# Reshaping an antibody against a bacterial HARE-type domain

The starting design is an antibody Fv that sits over the end of a helix, and the loop after it, in a bacterial HTH HARE-type domain-containing protein.

Target: MTLHEAIIKLLKEKGTPMTTTEIANALNENKWYLKKDKSEITPFQIHGRTKNYDKLFRRLGNTVYLVTD

Starting design: VH: EVQLVQSGAEVKKPGSSVKVSCKASGGTFRRSRFSWVRQAPGQGLEWMGVINLKWGEINYAQKFQGRVTITADESTSTAYMELSSLRSEDTAVYYCARYDIEEGVDGPEYWGQGTLVTVSS VL: NFMLTQPHSVSESPGKTVTISCTRSSGGINPLFLQWYQQRPGSAPTTVIYEGSNRPSGVPDRFSGSIDSSSNSASLTISGLKTEDEADYYCQSRDVNRGAEVFGGGTKLTVL

Co-folded model of the target and the binder:
């Protein structure tokens, strides 16, 4: 599962928007996505991935939304 | 095997409240989402609200905001929906529906049998 | 907020094929959040399609789902119609940003 797929699954599971910190904490706990070096996922990485996938995500401040259009 | 058993049919007067129960057996209660959906006679399905037990979040349809309260009791594995200030238009079959959050399906997977609530003067 | 619009009714003969549409009023239709439910008279709904095109175990392969992004719609197609397919059919989606579920108005399928 890729990081952006894991973020989508998490937002779908929760059913409301999440902050980059909340996403990072949840993915570190559930292990749906593991980095090659097995280091922790950071809010900065969530920010960068969701910014690069702007067809899937929007953000308001640190809060990440699924794109519905 | 997951089963949802709802409380029995009720006849209510306008202005009163009704609380429908939905007892879940099987599965993992605290990892569930419970939606409440009603169906007036001859009408379609109308979403009322949801409780997400894994994340501790509750969301209501705007139409019912202020009149509906959704709760759950993990010790009895039971979800509840209470609708207040009843009117004749609230006559419907009320369904609870359960979705196991961790299975990744986005929508109710199991439905209760329905509870008929009749509001008459 | 968005609405899902379905035709009120469709009918077709046994052995034929029917397609039921579900059009989303605003925002893009997304298969990840698109389900179809069957409701036979006097019964609770059951899932026949989830996530746009997937069939639950026990649902015949004559039920299929599809998405058309250009018309912003989903379709449920039932081939080889049987009399037991006579039911009401609902599409459902989710507004994940509001935590809300949205049902289409429902379609009554008559098999004559």
């Amino acid at each position: 599962m890729t990081l952006h797929e894991a973020i989508i699954k998490l937002l779908k599971e929760k059913g409301t928007p999440m902050t980059t910190t909340e996403i990072a904490n949840a993915l570190n706990e559930n292990k749906w996505y593991l980095k090659k070096d097995k280091s922790e996922i950071t809010p900065f990485q969530i920010h960068g991935r969701t910014k690069n996938y702007d067809k899937l995500f929007r953000r308001l401040g640190n809060t990440v939304y699924l794109v519905t259009d | 095997e997951v089963q949802l058993v709802q409380s029995g049919a009720e006849v209510k007067k306008p202005g009163s409240s009704v609380k429908v129960s939905c007892k879940a057996s099987g599965g993992t209660f605290r990892r569930s989402r419970f939606s409440w959906v009603r169906q007036a006679p001859g009408q379609g399905l109308e979403w009322m609200g949801v409780i997400n037990l894994k994340w501790g979040e509750i969301n209501y349809a705007q139409k019912f905001q202020g009149r509906v309260t959704i709760t759950a009791d993990e010790s009895t594995s039971t979800a509840y929906m209470e609708l207040s200030s009843l009117r004749s238009e609230d006559t419907a079959v009320y369904y609870c529906a359960r979705y196991d959050i961790e299975e990744g399906v986005d929508g109710p997977e199991y439905w209760g049998q329905g509870t008929l609530v009749t509001v008459s003067s | 907020n968005f609405m899902l619009t379905q035709p009120h009714s469709v009918s077709e003969s046994p052995g034929k094929t029917v397609t039921i549409s579900c059009t989303r009023s605003s925002g893009g239709i997304n298969p990840l959040f698109l389900q179809w439910y069957q409701q036979r008279p006097g019964s609770a709904p059951t899932t026949v399609i989830y996530e746009g095109s997937n069939r639950p175990s026990g649902v015949p392969d004559r039920f299929s789902g599809s998405i058309d992004s250009s018309s912003n719609s989903a379709s449920l197609t039932i081939s080889g119609l049987k009399t037991e397919d006579e039911a009401d059919y609902y599409c459902q989606s989710r507004d994940v940003n509001r935590g809300a579920e949205v049902f289409g108005g429902g379609t009554k399928l008559t098999v004559l």

Numbering is sequential along each chain. Heavy-chain K54 and E57 form salt bridges with target E13 and K14, while heavy-chain W55 lies against target L10, K14 and M18. Light-chain F33 and E51 meet target K12.

All structures, and all verdicts on whether binding rises, falls or holds, are computed rather than measured. Each variant is built from and compared with the reference, the best design so far.

## Variant 1

Problem: What follows from heavy-chain R to D at position 33, with light-chain F to E at 33 and G to H at 99?

Solution: The calculation disfavors the variant. The original residues touch target K12, E13, G15 and L66, but the variant cannot be placed reliably, so the cause stays open.

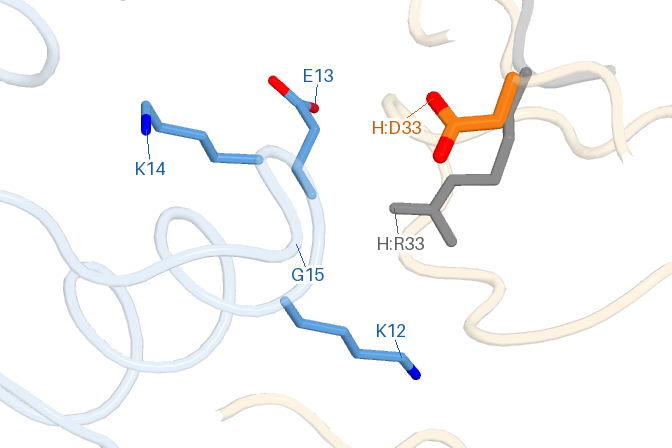
Heavy-chain R (gray) to D (orange) at 33, overlaid on the reference pose, with target K12 through G15 (blue). Throughout, dashed lines are the polar contacts of just the one model drawn; the text goes by what most predictions agree on, which may be fewer bonds.

## Variant 2

Problem: What about heavy-chain W to F at position 55, E to L at 57 and V to K at 105?

Solution: This comes out behind in the prediction. Two residues that grip target K14 are replaced, but no trustworthy pose shows what their successors do.

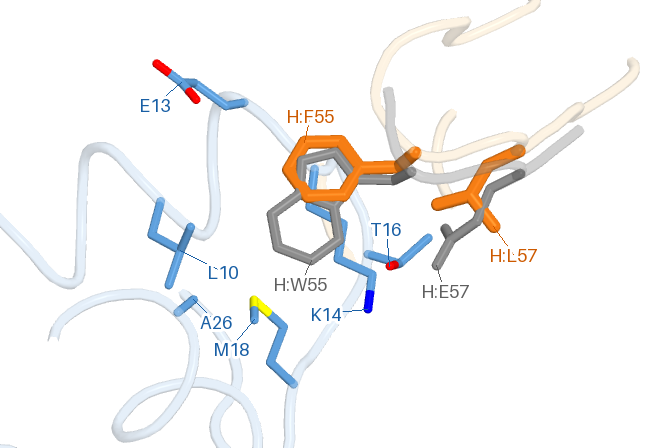
Heavy-chain W to F at 55 and E to L at 57, near target K14.

## Variant 3

Problem: How do heavy-chain I to M at position 101 and E to D at 103 fare with light-chain R to Q at 94?

Solution: They are predicted to strengthen binding greatly, giving a new reference. D103 gains a hydrogen bond to target W32, and M101 still rests against target E13. Q94 loses a hydrogen bond to target K12 but may relieve repulsion between positive charges. Their separate contributions are unknown.

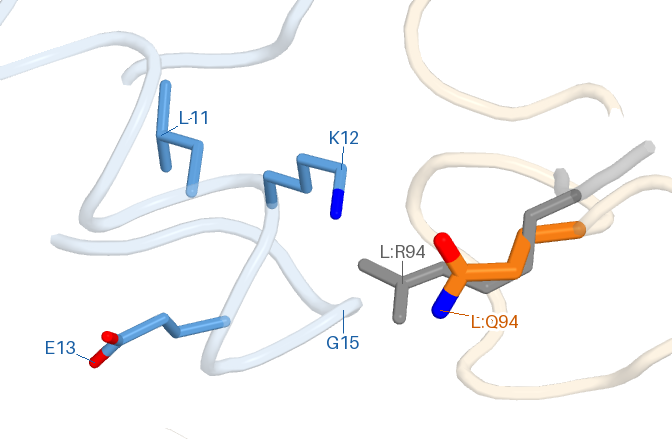
Light-chain R to Q at 94, near target K12.

## Variant 4

Problem: What does heavy-chain G to P at position 104 do?

Solution: The variant is inferior by the score. Glycine's backbone hydrogen-bonds to target K9, whereas proline only grazes target M1 and K9, apparently too little compensation in this loop.

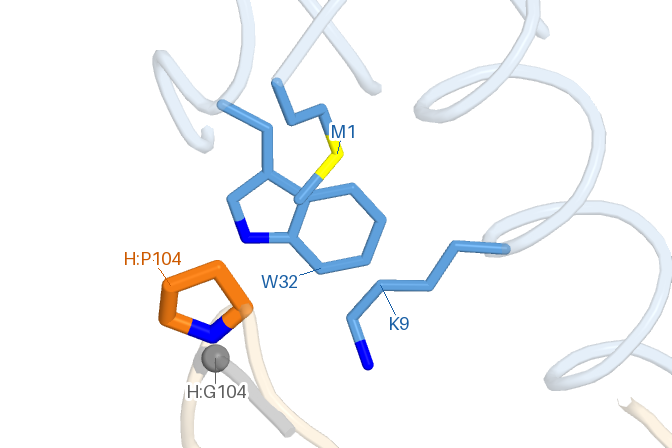
Heavy-chain G to P at 104, near target M1, K9 and W32.

## Variant 5

Problem: What if heavy-chain W to Y at position 55, E to L at 57 and M to L at 101 join light-chain L to E at 32?

Solution: Predicted binding is about unchanged, and the reference stays. Y55 trades packing against target L10 and M18 for a hydrogen bond to target E13, and L57 drops the salt bridge to target K14. Gains and losses may cancel.

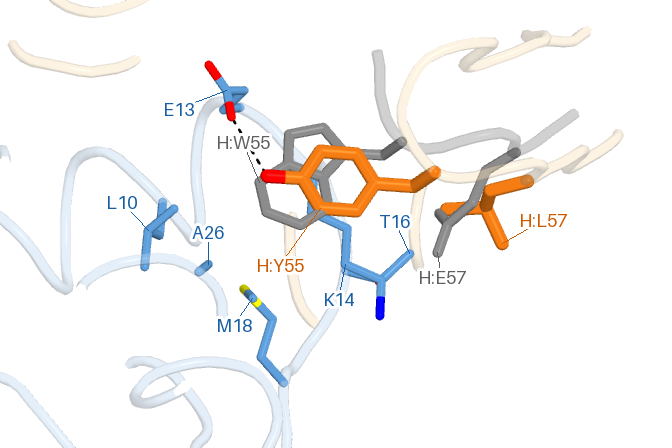
Heavy-chain W to Y at 55 and E to L at 57, near target E13 and K14.

## Variant 6

Problem: How about heavy-chain Y to I at position 99, with light-chain E to D at 51 and R to A at 98?

Solution: By the model, binding is less likely. D51 keeps the salt bridge to target K12, but the other changes remove hydrogen bonds to target K12 and G15, a plausible cost.

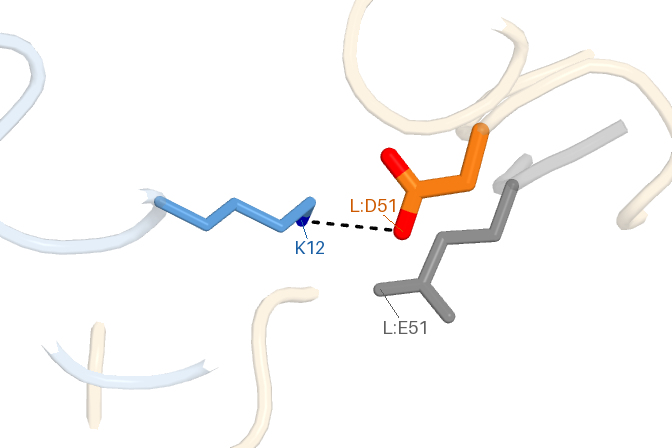
Light-chain E to D at 51, beside target K12.

## Variant 7

Problem: What does heavy-chain E to L at position 57 do alone?

Solution: The calculation favors it, and it joins the reference. Leucine gives up the salt bridge to target K14 and hydrogen bond to target T16, yet still packs against that lysine, perhaps suiting its hydrocarbon stem. Heavy-chain R33 also gains hydrogen bonds to the target backbone at K12 and E13.

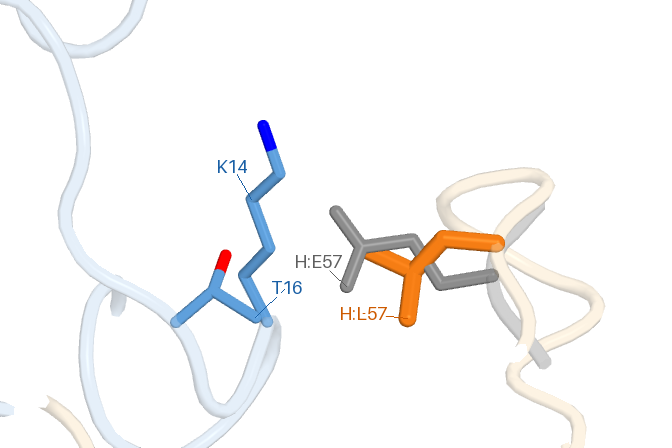
Heavy-chain E to L at 57, beside target K14 and T16.

## Variant 8

Problem: How does heavy-chain R to K at position 33 fare?

Solution: It is predicted to weaken binding. The charge remains, but the hydrogen bonds to target K12 and E13 disappear. Arginine's branched tip probably spans backbone oxygens that lysine's single amine cannot.

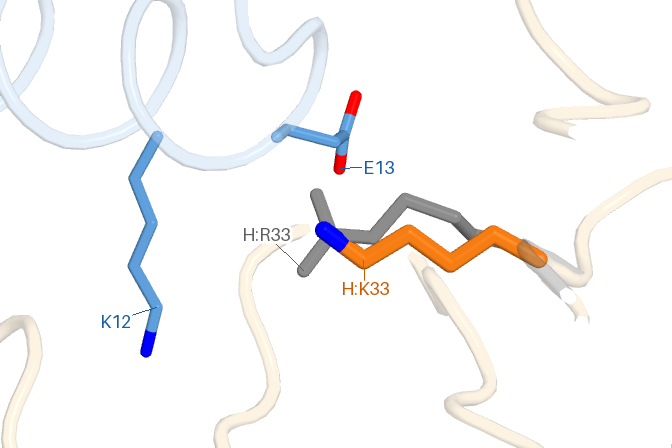
Heavy-chain R to K at 33, beside target K12 and E13.

## Variant 9

Problem: What comes of heavy-chain W to Y at position 55, with light-chain G to I at 28 and V to W at 96?

Solution: The variant falls far behind in the prediction. W96 touches more of the target than valine does, but Y55 leaves target L10, M18 and A26, and heavy-chain R33 loses its hydrogen bonds. The added bulk may disturb the fit.

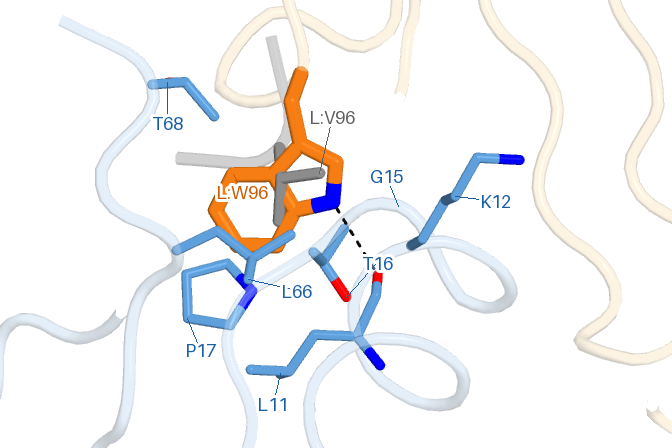
Light-chain V to W at 96, near target L11, P17 and L66.

## Variant 10

Problem: What happens with heavy-chain K to H at position 54?

Solution: The calculation disfavors it. Histidine, shorter and mostly neutral, only brushes target E13, so the lost salt bridge is the likely reason.

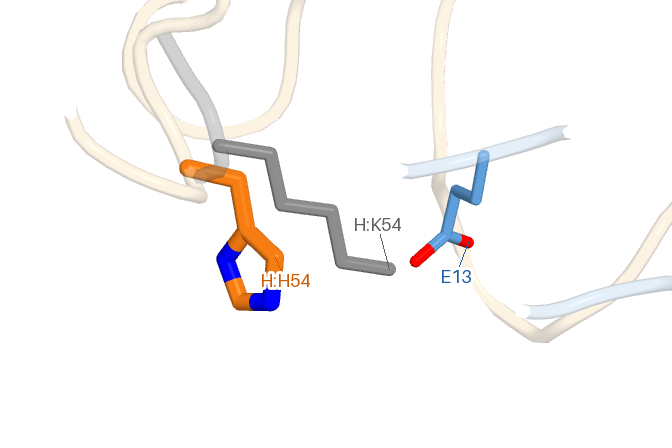
Heavy-chain K to H at 54, beside target E13.

## Variant 11

Problem: What about heavy-chain R to Q at position 33 and N to Q at 59, plus light-chain F to Y at 33?

Solution: The result is far inferior by the score. Q33 lacks arginine's hydrogen bonds to the target backbone, and Y33 loses contact with target I8; either could matter. Position 59 remains peripheral.

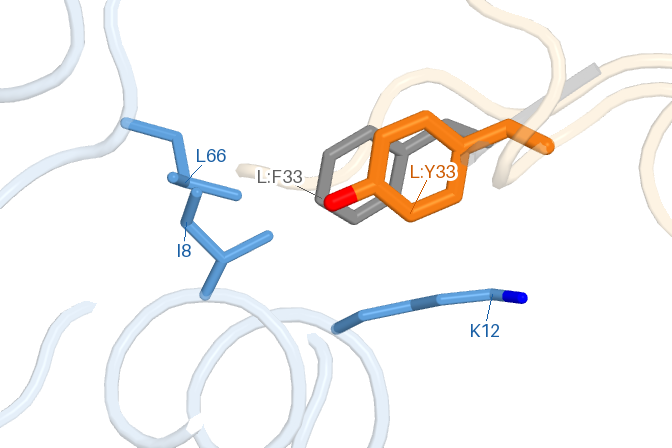
Light-chain F to Y at 33, near target I8, K12 and L66.

## Variant 12

Problem: What does heavy-chain K to A at position 54 do?

Solution: It is predicted to weaken binding sharply. Alanine loses both the packing and the salt bridge with target E13. Heavy-chain R31 pairs with that glutamate instead, apparently an inadequate substitute.

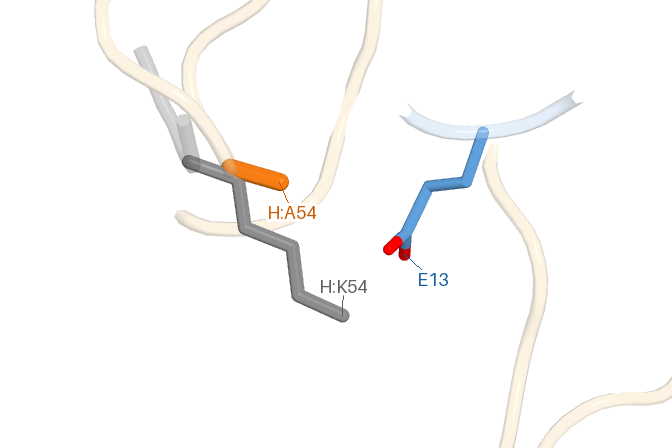
Heavy-chain K to A at 54, beside target E13.

## Variant 13

Problem: How do heavy-chain L to S at position 57 and D to Y at 106 combine with light-chain Q to D at 94?

Solution: The variant is much less likely to bind, by the model. S57 scarcely reaches target K14, Y106 forfeits a salt bridge to target K9, and D94 loses hydrogen bonds to target K12. Each loss may contribute.

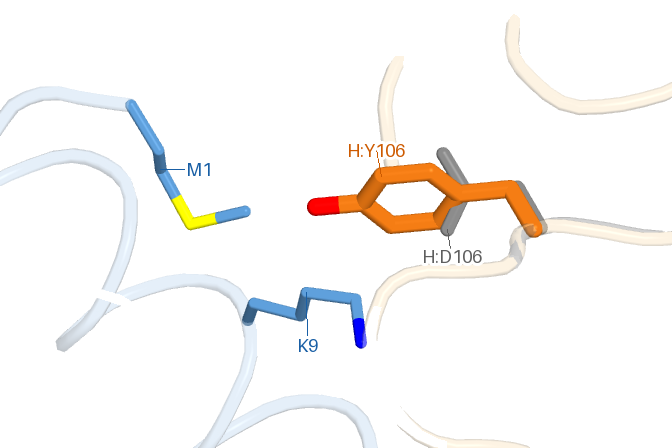
Heavy-chain D to Y at 106, near target M1 and K9.

## Variant 14

Problem: What follows from heavy-chain Y to D at position 99, M to N at 101 and G to D at 104, with light-chain D to N at 95?

Solution: The calculation strongly disfavors them. N101 still meets target E13, but the other three make no lasting contact. Losing tyrosine's packing against target K12 may be part of the cost.

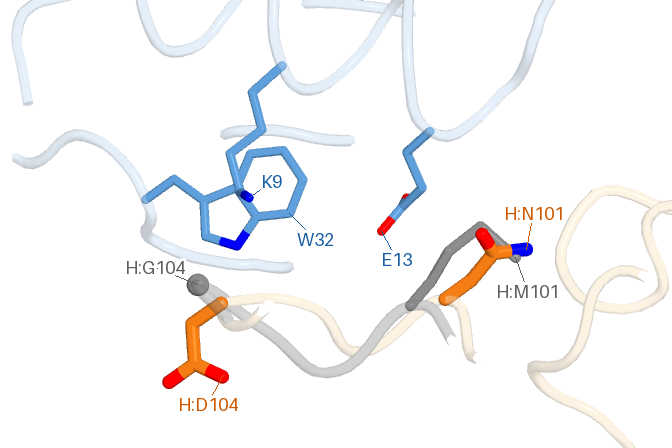
Heavy-chain M to N at 101 and G to D at 104, near target K9, E13 and W32.

## Variant 15

Problem: How does heavy-chain N to D at position 52 fare?

Solution: It comes out far behind in the prediction, with no dependable pose. Asparagine hydrogen-bonds to the target backbone at E13 and K14. Aspartate has a similar shape but cannot donate hydrogen bonds, and probably repels the backbone oxygens.

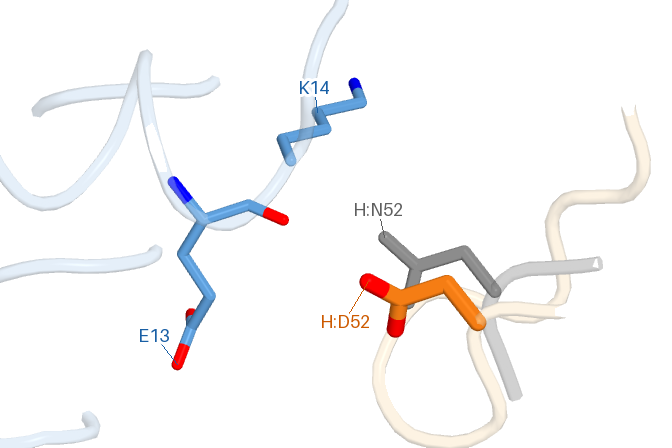
Heavy-chain N to D at 52, beside target E13 and K14.

## Variant 16

Problem: What if heavy-chain L to F at position 57 accompanies light-chain G to N at 27 and F to S at 33?

Solution: Predicted binding weakens greatly. F57 adds contact with target T16, but N27 trades a backbone bond to target T68 for packing against target D69. Little S33 abandons target I8 and L66, possibly exposing that nonpolar patch.

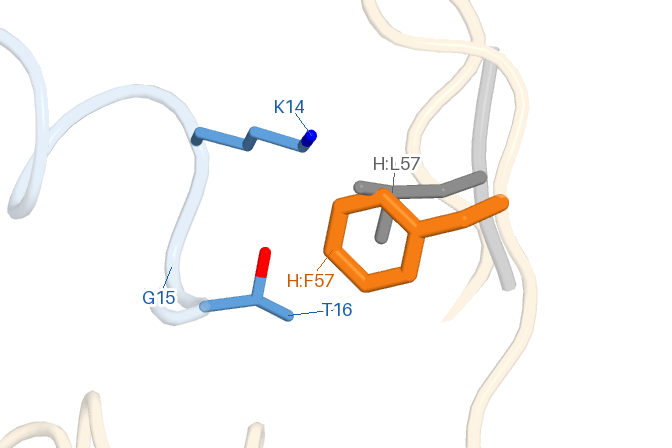
Heavy-chain L to F at 57, near target K14 and T16.

## Variant 17

Problem: What about heavy-chain D to P at position 106, with light-chain L to P at 32, E to D at 51 and V to A at 96?

Solution: This is markedly inferior by the score. P106 loses the salt bridge to target K9, P32 the packing against target I8, and A96 the packing against target L11 and L66. New backbone hydrogen bonds seemingly cannot compensate.

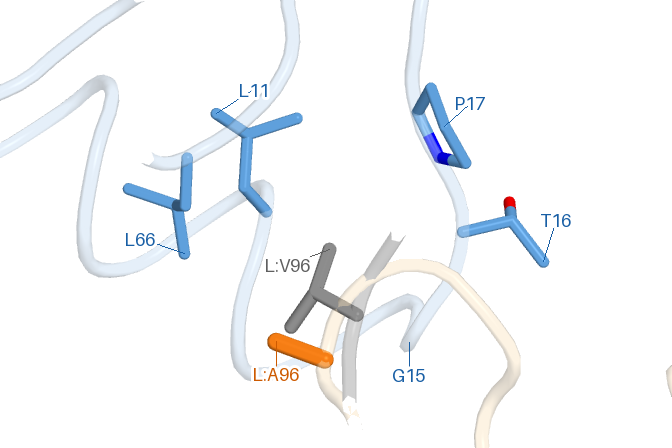
Light-chain V to A at 96, near target L11, T16 and L66.

## Variant 18

Problem: What comes of heavy-chain Y to W at position 99, G to P at 104 and V to P at 105, with light-chain G to A at 27?

Solution: The variant comes out ahead in the prediction and becomes the reference. W99 extends its packing from target K12 to E13, and A27 exchanges a backbone bond to target T68 for contact with target D69. Where glycine and valine made glancing contact, P104 rests against target M1 and W32, and P105 against target E13 and W32, with a backbone hydrogen bond to target K9. P104 alone is disfavored in variant 4, so its value may depend on its neighbors, or the other changes may outweigh it.

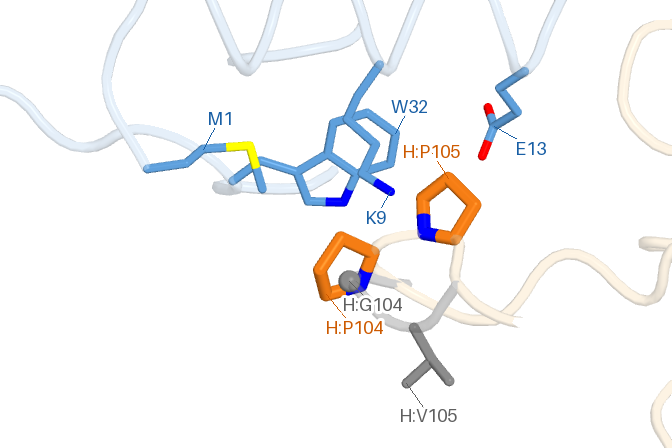
Heavy-chain G to P at 104 and V to P at 105, near target M1, K9, E13 and W32.

## What this target wants

The best design carries the changes from variants 3, 7 and 18 and is, by the model, far more likely to bind than the start.

Final design: VH: EVQLVQSGAEVKKPGSSVKVSCKASGGTFRRSRFSWVRQAPGQGLEWMGVINLKWGLINYAQKFQGRVTITADESTSTAYMELSSLRSEDTAVYYCARWDMEDPPDGPEYWGQGTLVTVSS VL: NFMLTQPHSVSESPGKTVTISCTRSSAGINPLFLQWYQQRPGSAPTTVIYEGSNRPSGVPDRFSGSIDSSSNSASLTISGLKTEDEADYYCQSQDVNRGAEVFGGGTKLTVL

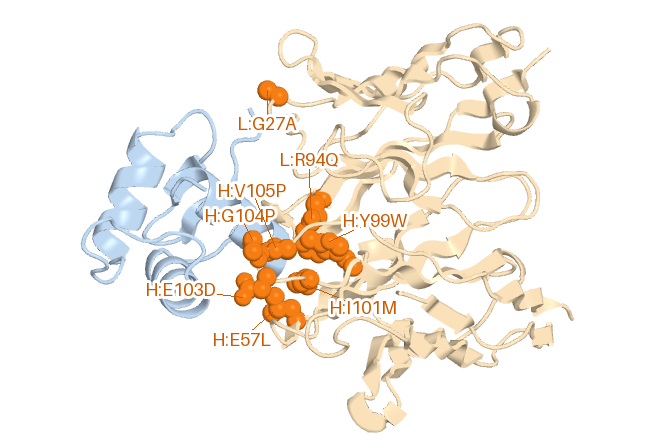
The final complex, with the target pale blue, the binder pale orange and changed side chains as orange spheres.

The predictions favor hydrogen-bond donors facing the target backbone from K12 to K14, especially heavy-chain R33 and N52, and a long positive side chain, heavy-chain K54, against target E13. They prefer leucine to glutamate at heavy-chain position 57.

Combined changes give less certain support for nonpolar packing by heavy-chain W55 and W99 and light-chain F33 and V96, and for heavy-chain D103, P104 and P105 around target W32. Acidic light-chain E51 complements target K9 and K12.

The calculations argue against an acid at heavy-chain 52, a short neutral residue at heavy-chain 54, and even lysine at heavy-chain 33. Around this helix end, the right hydrogen-bonding group appears to matter more than a similar shape or charge.